User: The target is a PepSY domain-containing protein from Nitrosomonas.

Target sequence: MKKIGSATVFAAVMLLFSFNNAFADSEGLPADRVITAIQTAVAANPGLIHEVEVDQEHGKLIVEIKIIDAKGQKTKVKIDPEKNEVIR

Starting minibinder: NNALFFHSSPMAQKILALVSSILENMVYVAKSPKQKKRINKIIEKFEKLKQGKLSFKEFKKYLEEQPPEMKLYKGNMKLIIKLLQLAAQ

Predicted starting complex, target first:
């Protein structure tokens, strides 16, 4: 009954697809910016990375990281990848 | 001089640092001593990978063959594999 295809697996595939597009200099974020944003998010909220998405809000790209902490609580961290700052 | 499996580019180095952070956080949130011990073994294998003493194919297989008690970490282990694939390109 166990399937590979959890939200974490899906988000990881989407993240790597975005990384590849950024290497081709597409309309996505450069991989360097996404990697730095993830590092910043985990430093601010230590835990398991559950999901990483690059999304567009108000015409600006953001990195959204869902983290599960040691207590099992889910936290969403949004990073401004240009300023490398937590939003909200 | 330890030859790294991955190129010494700034991008590859950032990816290796992120993988280290992910592994450290897996230890931080581990639910049992048994899980901590398994994650520490993964960290040991990762250090060997960085030193060129373990191939990426061997490391990937080790992560993919983790037992069911590591189910909570499967997503992060798949992310590590994808990050290392990116660093090797």
């Amino acid at each position: 009954m166990k399937k590979i295809g959890s939200a974490t697996v899906f988000a990881a595939v989407m993240l790597l697809f975005s990384f590849n597009n950024a290497f081709a200099d597409s309309e996505g974020l450069p991989a360097d910016r996404v990697i730095t944003a993830i590092q910043t998010a985990v430093a601010a909220n230590p835990g398991l990375i559950h999901e990483v998405e690059v999304d567009q809000e108000h015409g600006k790209l953001i990195v959204e990281i869902k983290i599960i902490d040691a207590k099992g609580q889910k936290t969403k961290v949004k990073i401004d990848p240009e300023k490398n700052e937590v939003i909200r | 001089n330890n030859a790294l499996f991955f190129h010494s580019s700034p991008m590859a180095q950032k990816i290796l640092a992120l993988v280290s952070s992910i592994l450290e956080n897996m230890v931080y949130v581990a639910k049992s001593p048994k899980q901590k011990k398994r994650i520490n073994k993964i960290i040991e294998k990762f250090e060997k990978l960085k030193q060129g003493k373990l191939s990426f194919k061997e490391f990937k297989k080790y992560l993919e063959e983790q037992p069911p008690e590591m189910k909570l970490y499967k997503g992060n282990m798949k992310l590590i594999i994808k990050l290392l694939q990116l660093a090797a390109q």

All structures and binding effects here come from computation, not measurement.

The first step is I15L/N25A/N76P. In the binder's helix 2, I15 touches target I35 and N25 touches target G47. In helix 5, N76 rests on target L48 and hydrogen-bonds to the I49 backbone. Is the binder improved?

Reply: It appears not; predicted binding worsens greatly, and no reliable pose emerges. Proline may disrupt helix 5 and cannot donate that hydrogen bond, but any of the three substitutions could contribute.

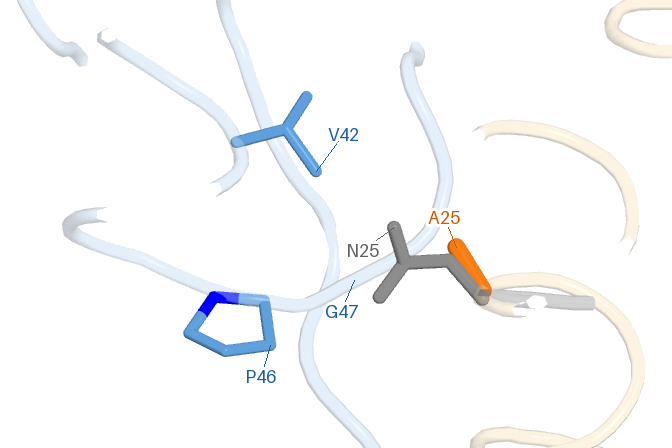
N25A laid onto the starting pose, with the old side chain gray, the new one orange, and target V42, P46 and G47 blue. The close-ups each come from a single predicted structure, whose polar contacts are dashed; the description keeps to bonds found in a majority of the models.

User: Rate K14Y: helps, hurts, or neutral? Binder K14, in helix 2, forms a salt bridge with target D32 and a hydrogen bond with T36.

Reply: It hurts badly in the prediction, leaving the binder without a clear placement. Tyrosine has no positive charge to pair with target D32, which is a likely cause.

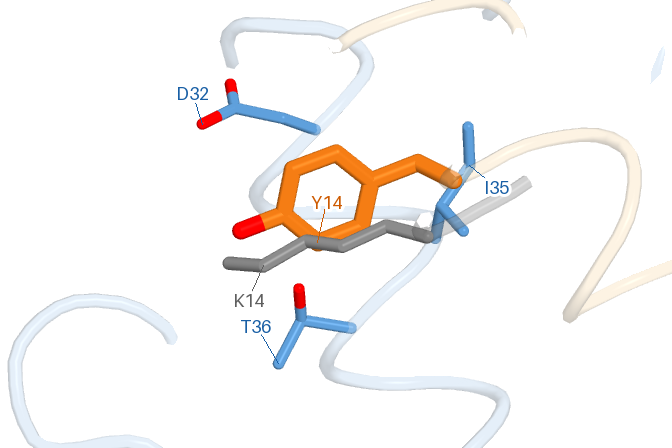
K14Y beside target D32, I35 and T36.

User: Does L18N sacrifice binding strength? Binder L18, in helix 2, lies against target I35, I38 and Q39.

Reply: Yes, much of the predicted strength is sacrificed, and the complex becomes uncertain. A polar amide probably makes a poor partner for the two isoleucines on this target helix.

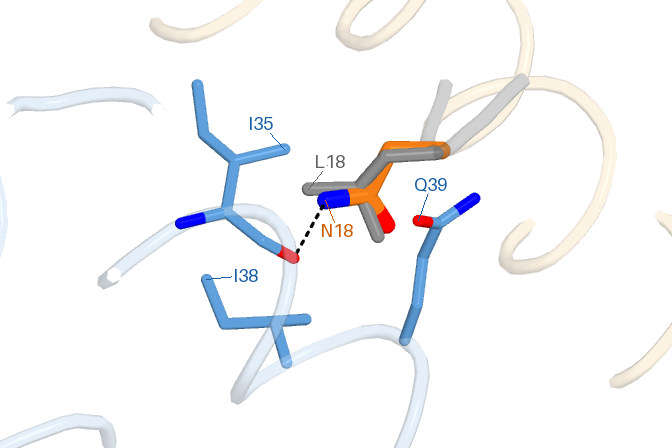
L18N with target I35, I38 and Q39.

User: Is the binder improved by N25E, at the position that touches target G47?

Reply: It appears not; modelled binding is far worse, with no dependable pose. Glycine offers only backbone to pack against, so a longer, charged side chain may fit poorly there.

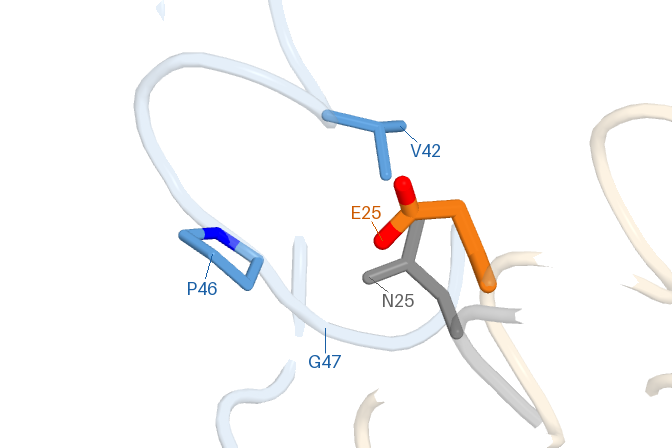
N25E near target V42, P46 and G47.

User: How would you rate K31V? Binder K31 sits in a loop and hydrogen-bonds to the backbone of target A70.

Reply: It is predicted to hurt severely. No convincing complex forms, perhaps because valine's short side chain can neither reach as far nor donate a hydrogen bond.

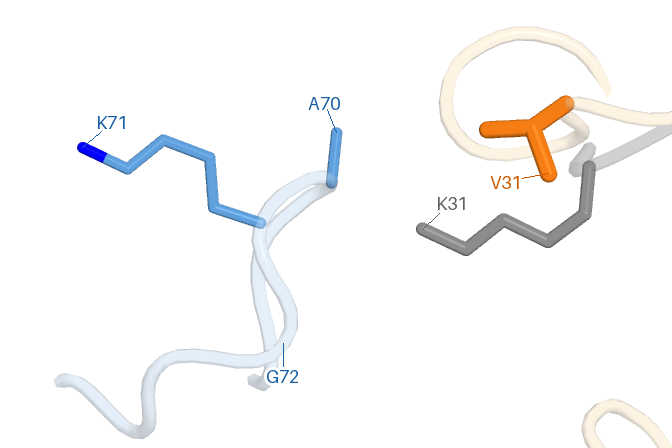
K31V beside target A70, K71 and G72.

User: Does K14R/N25D/L72F cost strength? Binder K14 engages target D32 and T36, binder N25 meets target G47, and binder L72, in helix 5, touches target L48.

Reply: Yes, predicted strength falls. The pose is too uncertain to read contacts from. Arginine keeps the charge and aspartate roughly keeps the shape, but even this conservative-looking set fares worse, and no single substitution can be blamed.

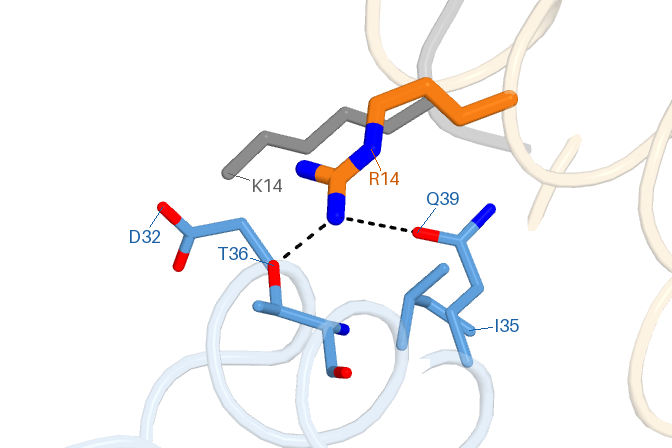
K14R with target D32, I35, T36 and Q39.

User: Is the binder improved by Q89H? Q89 is its last residue and has no stable contact with the target.

Reply: It appears not; computed binding worsens. Histidine makes no lasting contact either. Binder N25 gains target P46, while binder M26 and Y28 lose target L48 and A70, respectively. Nothing at the substituted position explains these changes.

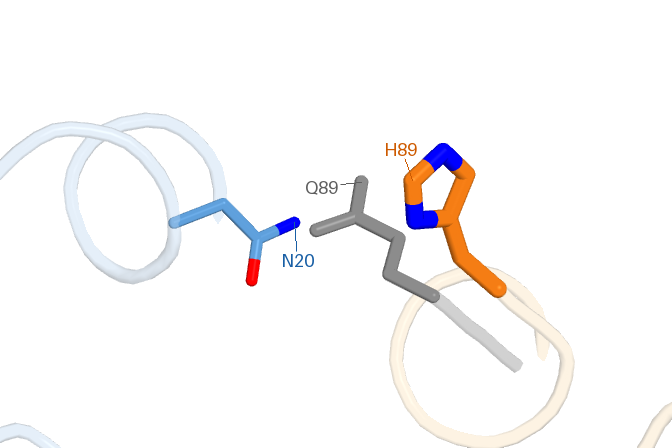
Q89H near target N20.

User: Rate S21L: helps, hurts, or neutral? Binder S21 lies in helix 2, with no consistent target contact.

Reply: It helps predicted binding, and this variant becomes the current lead. The pose shifts, L21 settles against target Q39 and V42, and binder N25 picks up target P46. Leucine probably extends the hydrophobic face of helix 2 to a surface that serine is too small to cover.

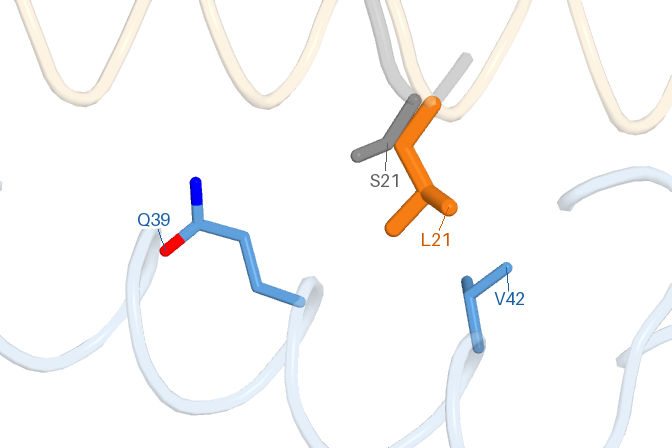
S21L with target Q39 and V42.

User: Does L21Q/N76S/L79F sacrifice any of that lead's strength? Binder L21 touches target Q39 and V42, binder N76 engages target L48 and I49, and binder L79, in helix 5, also touches I49.

Reply: Yes, binding is expected to weaken. In a shifted pose, Q21 keeps only target V42, S76 merely grazes target L48 and I49, and F79 reaches target V52 as well as I49. The losses may outweigh the added aromatic packing, though their effects cannot be separated.

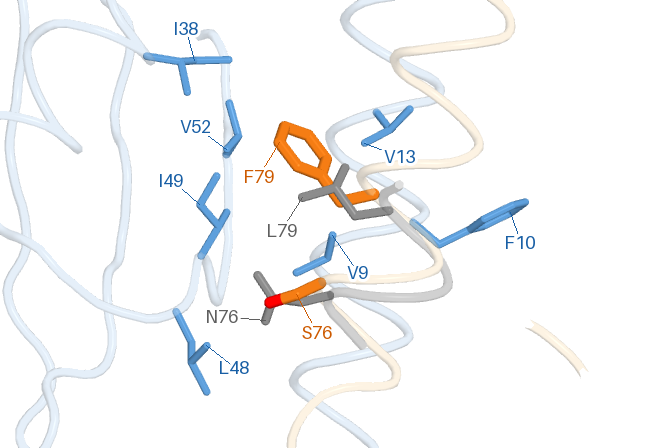
L79F and N76S with target residues including L48, I49 and V52.

User: Is the binder improved by A17S/N25G/V27I, all in helix 2? A17 brushes target Q39, N25 touches target P46 and hydrogen-bonds to the G47 backbone, and V27 has no regular target partner.

Reply: It appears not; predicted binding drops sharply. S17 and I27 add no contacts, and G25 only skims target G47 and L48. The binder moves, its Y28 gaining target G47 while its I22 and Y73 lose target I49 and L48. Glycine is a plausible culprit, since it removes the side-chain amide and tends to loosen helices.

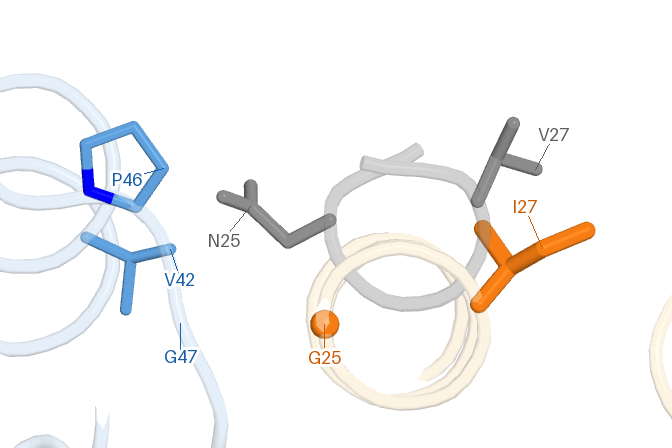
N25G and V27I with target V42, P46 and G47.

User: Does V29E help, hurt, or make no difference? Binder V29, late in helix 2, nestles against target G47, L48 and A70.

Reply: It hurts greatly in the model, and the binder finds no trustworthy position. Burying a carboxylate against this largely nonpolar patch is probably costly.

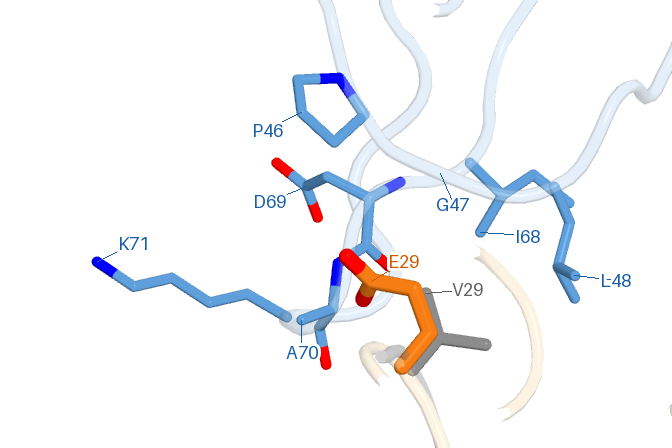
V29E laid onto the earlier pose, near target G47, L48, I68 and A70.

User: Does Q35E sacrifice binding strength? The binder's Q35 is in helix 3 and makes no sustained target contact.

Reply: No, predicted strength improves, and Q35E joins S21L in the current lead. E35 has no stable target contact either, but the pose shifts and binder K14 now also touches target I35. The effect may be indirect; the contacts do not show how it arises.

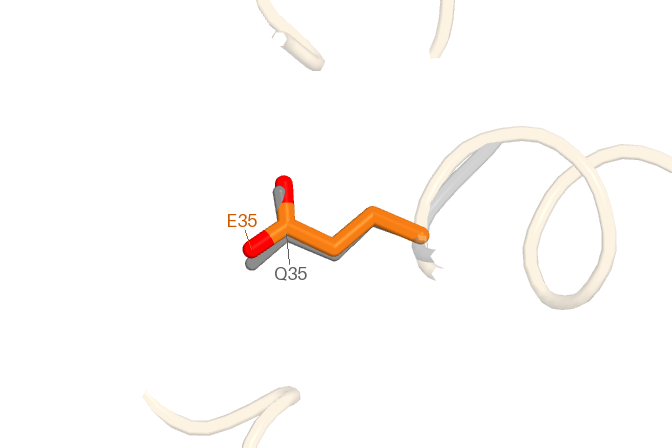
Q35E with the old binder laid onto the new pose and no target residue close enough to draw.

User: Is the binder improved by N76M? Its N76 lies on target L48 and hydrogen-bonds to the I49 backbone.

Reply: It appears not; computed binding is much worse. Methionine touches target V9 and I49, but the hydrogen bond is gone and the pose moves. Binder K14, L18 and L79 lose target I35, I38 and I49, respectively. This suggests that a small polar side chain helps keep the binder aligned.

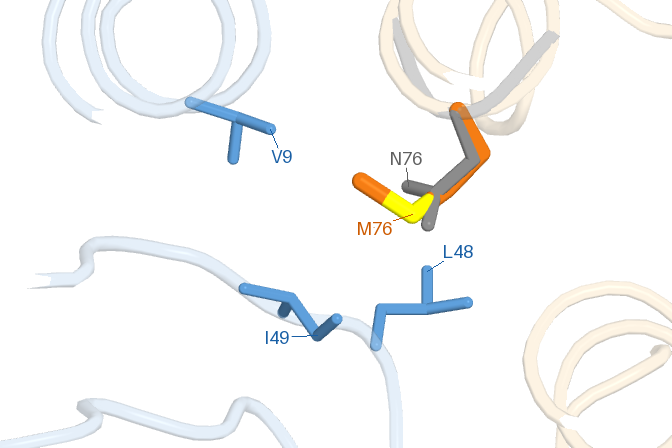
N76M with target V9, L48 and I49, the old binder laid onto the new pose.

User: How do you rate Y73W? Binder Y73, in helix 5, leans on target L48.

Reply: It hurts predicted binding a great deal. Tryptophan still touches target L48, but binder L72 and N76 no longer do, and binder K14 loses target I35. The larger ring may crowd its neighbors away from the leucine they share.

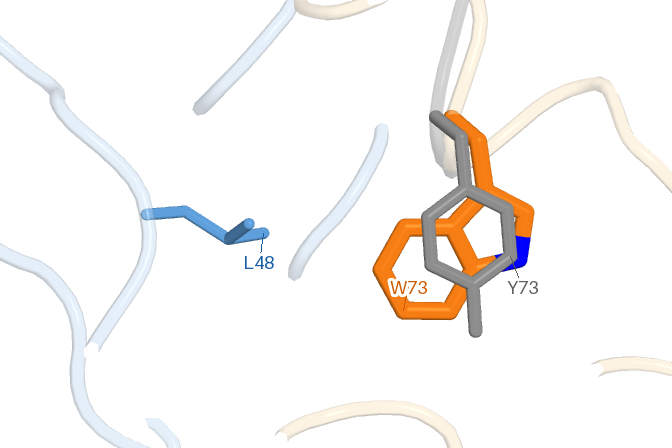
Y73W beside target L48, the old binder laid onto the new pose.

User: Does L72K/G75K/N76S give up strength? In the binder's helix 5, L72 touches target L48, G75 has no persistent contact, and N76 engages target L48 and the I49 backbone.

Reply: No, modelled strength improves, and all three substitutions enter the current lead. In the adjusted pose, K72 only brushes target L48 and H50, K75 lies against H50, and S76 keeps the hydrogen bond to I49. Binder K14 gains a bond to the target D32 backbone, binder L86 gains target A12, and binder L18 loses target Q39.

Replacing glycine may steady the helix while adding a contact, but no substitution can be credited alone. N76S also appears in the weaker L21Q/N76S/L79F variant, so what accompanies it seems to matter.

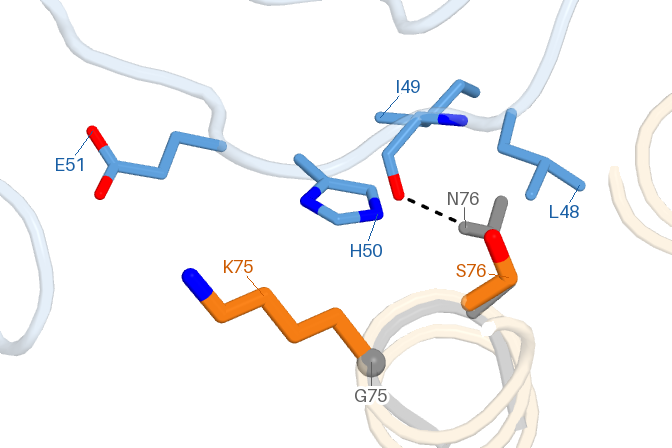
N76S and G75K with target L48, I49, H50 and E51, the old binder laid onto the new pose.

User: Is this lead improved by K14E/S76F/L86F? Binder K14 engages target D32, I35 and T36, binder S76 bonds to the target I49 backbone, and binder L86, in helix 5, covers target V9, A12 and V13.

Reply: It appears not; predicted binding worsens drastically, with no credible pose. Glutamate probably repels target D32, and F76 cannot make serine's hydrogen bond. Both ideas fit the earlier single substitutions, while the part played by L86F is unknown.

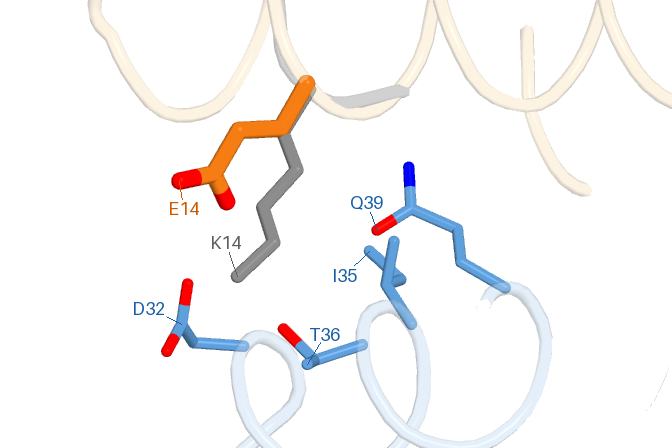
K14E laid onto the earlier pose, with target D32, I35, T36 and Q39.

User: Rate K75F: helps, hurts, or neutral? Binder K75 rests against target H50.

Reply: Neutral; predicted binding is about the same, so the current lead keeps K75. Phenylalanine spreads across target I49, H50, E51 and V52. As the pose shifts, binder L18 gains target Q39 and binder L83 gains target I35. However, binder M11 loses target A31, binder L21 loses target Q39, and binder K14 loses its bond to the target D32 backbone. The gains and losses may simply cancel.

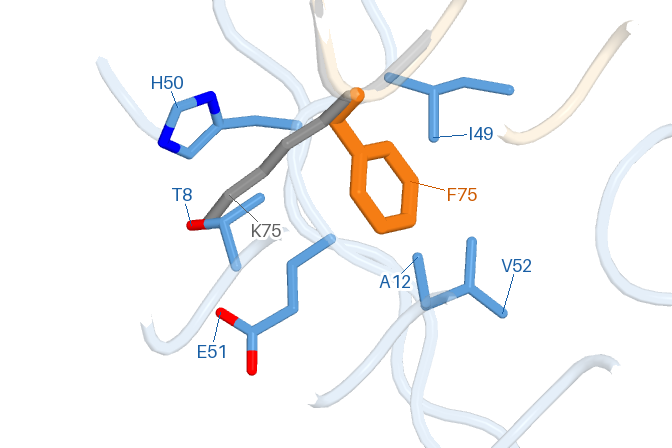
K75F with target I49, H50, E51 and V52, the old binder laid onto the new pose.

User: Does L21I/K72R/L83K sacrifice strength? Binder L21 sits on target Q39 and V42. In helix 5, K72 grazes target L48 and H50, and L83 grazes target L16.

Reply: Yes, the predicted loss is large, and no well-defined complex remains. The branching of isoleucine may fit poorly at position 21, or lysine may disturb nonpolar packing around position 83, but neither is tested alone.

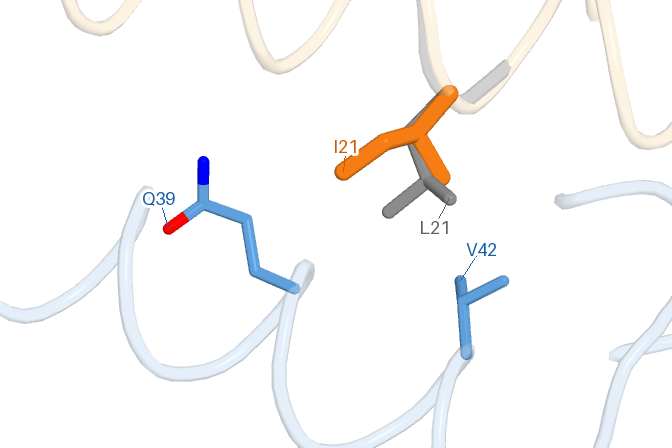
L21I laid onto the earlier pose, beside target Q39 and V42.

User: Which design comes out best overall?

Reply: The one carrying S21L/Q35E/L72K/G75K/N76S. It is predicted to bind far better than the starting design, and its interface is modelled with confidence.

Final sequence: NNALFFHSSPMAQKILALVSLILENMVYVAKSPKEKKRINKIIEKFEKLKQGKLSFKEFKKYLEEQPPEMKKYKKSMKLIIKLLQLAAQ

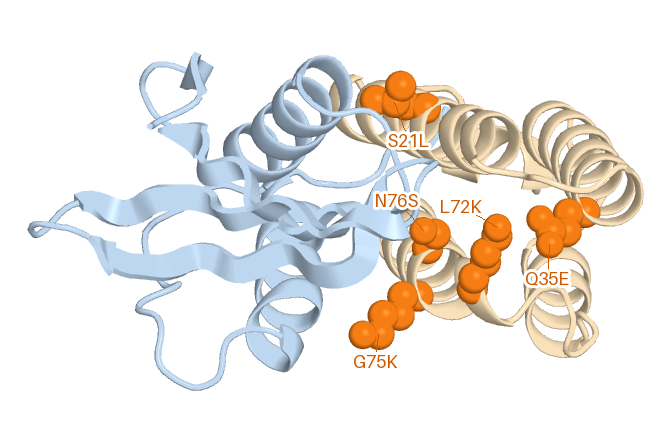
The whole final complex, with the target pale blue, the binder pale orange, and side chains that differ from the start as orange spheres.

User: What does this target want from a binder?

Reply: The predictions favor a nonpolar face on helix 2, held in place by polar contacts. Binder I15, L18 and L21 cover target I35, I38, Q39 and V42, while binder I22, M26, Y28 and V29 cover target P46 through I49 and A70. Around them, the preferred residues are lysine at 14 for target D32 and T36, asparagine at 25 for the target G47 backbone, and lysine at 31 for the target A70 backbone.

On helix 5, they favor tyrosine at 73 against target L48 and a small hydrogen-bonding residue, serine or asparagine, at 76 for the target I49 backbone. Lysine and phenylalanine serve about equally at 75, beside target H50. Binder L79 and L86 add nonpolar contacts, though neither is varied alone. Away from the interface, glutamate is favored at binder position 35, for unclear reasons.

The predictions argue against polar or charged replacements at binder positions 18 and 29, removing the lysines at 14 and 31, an acidic residue at 25, a larger ring at 73, and bulky nonpolar side chains at 76.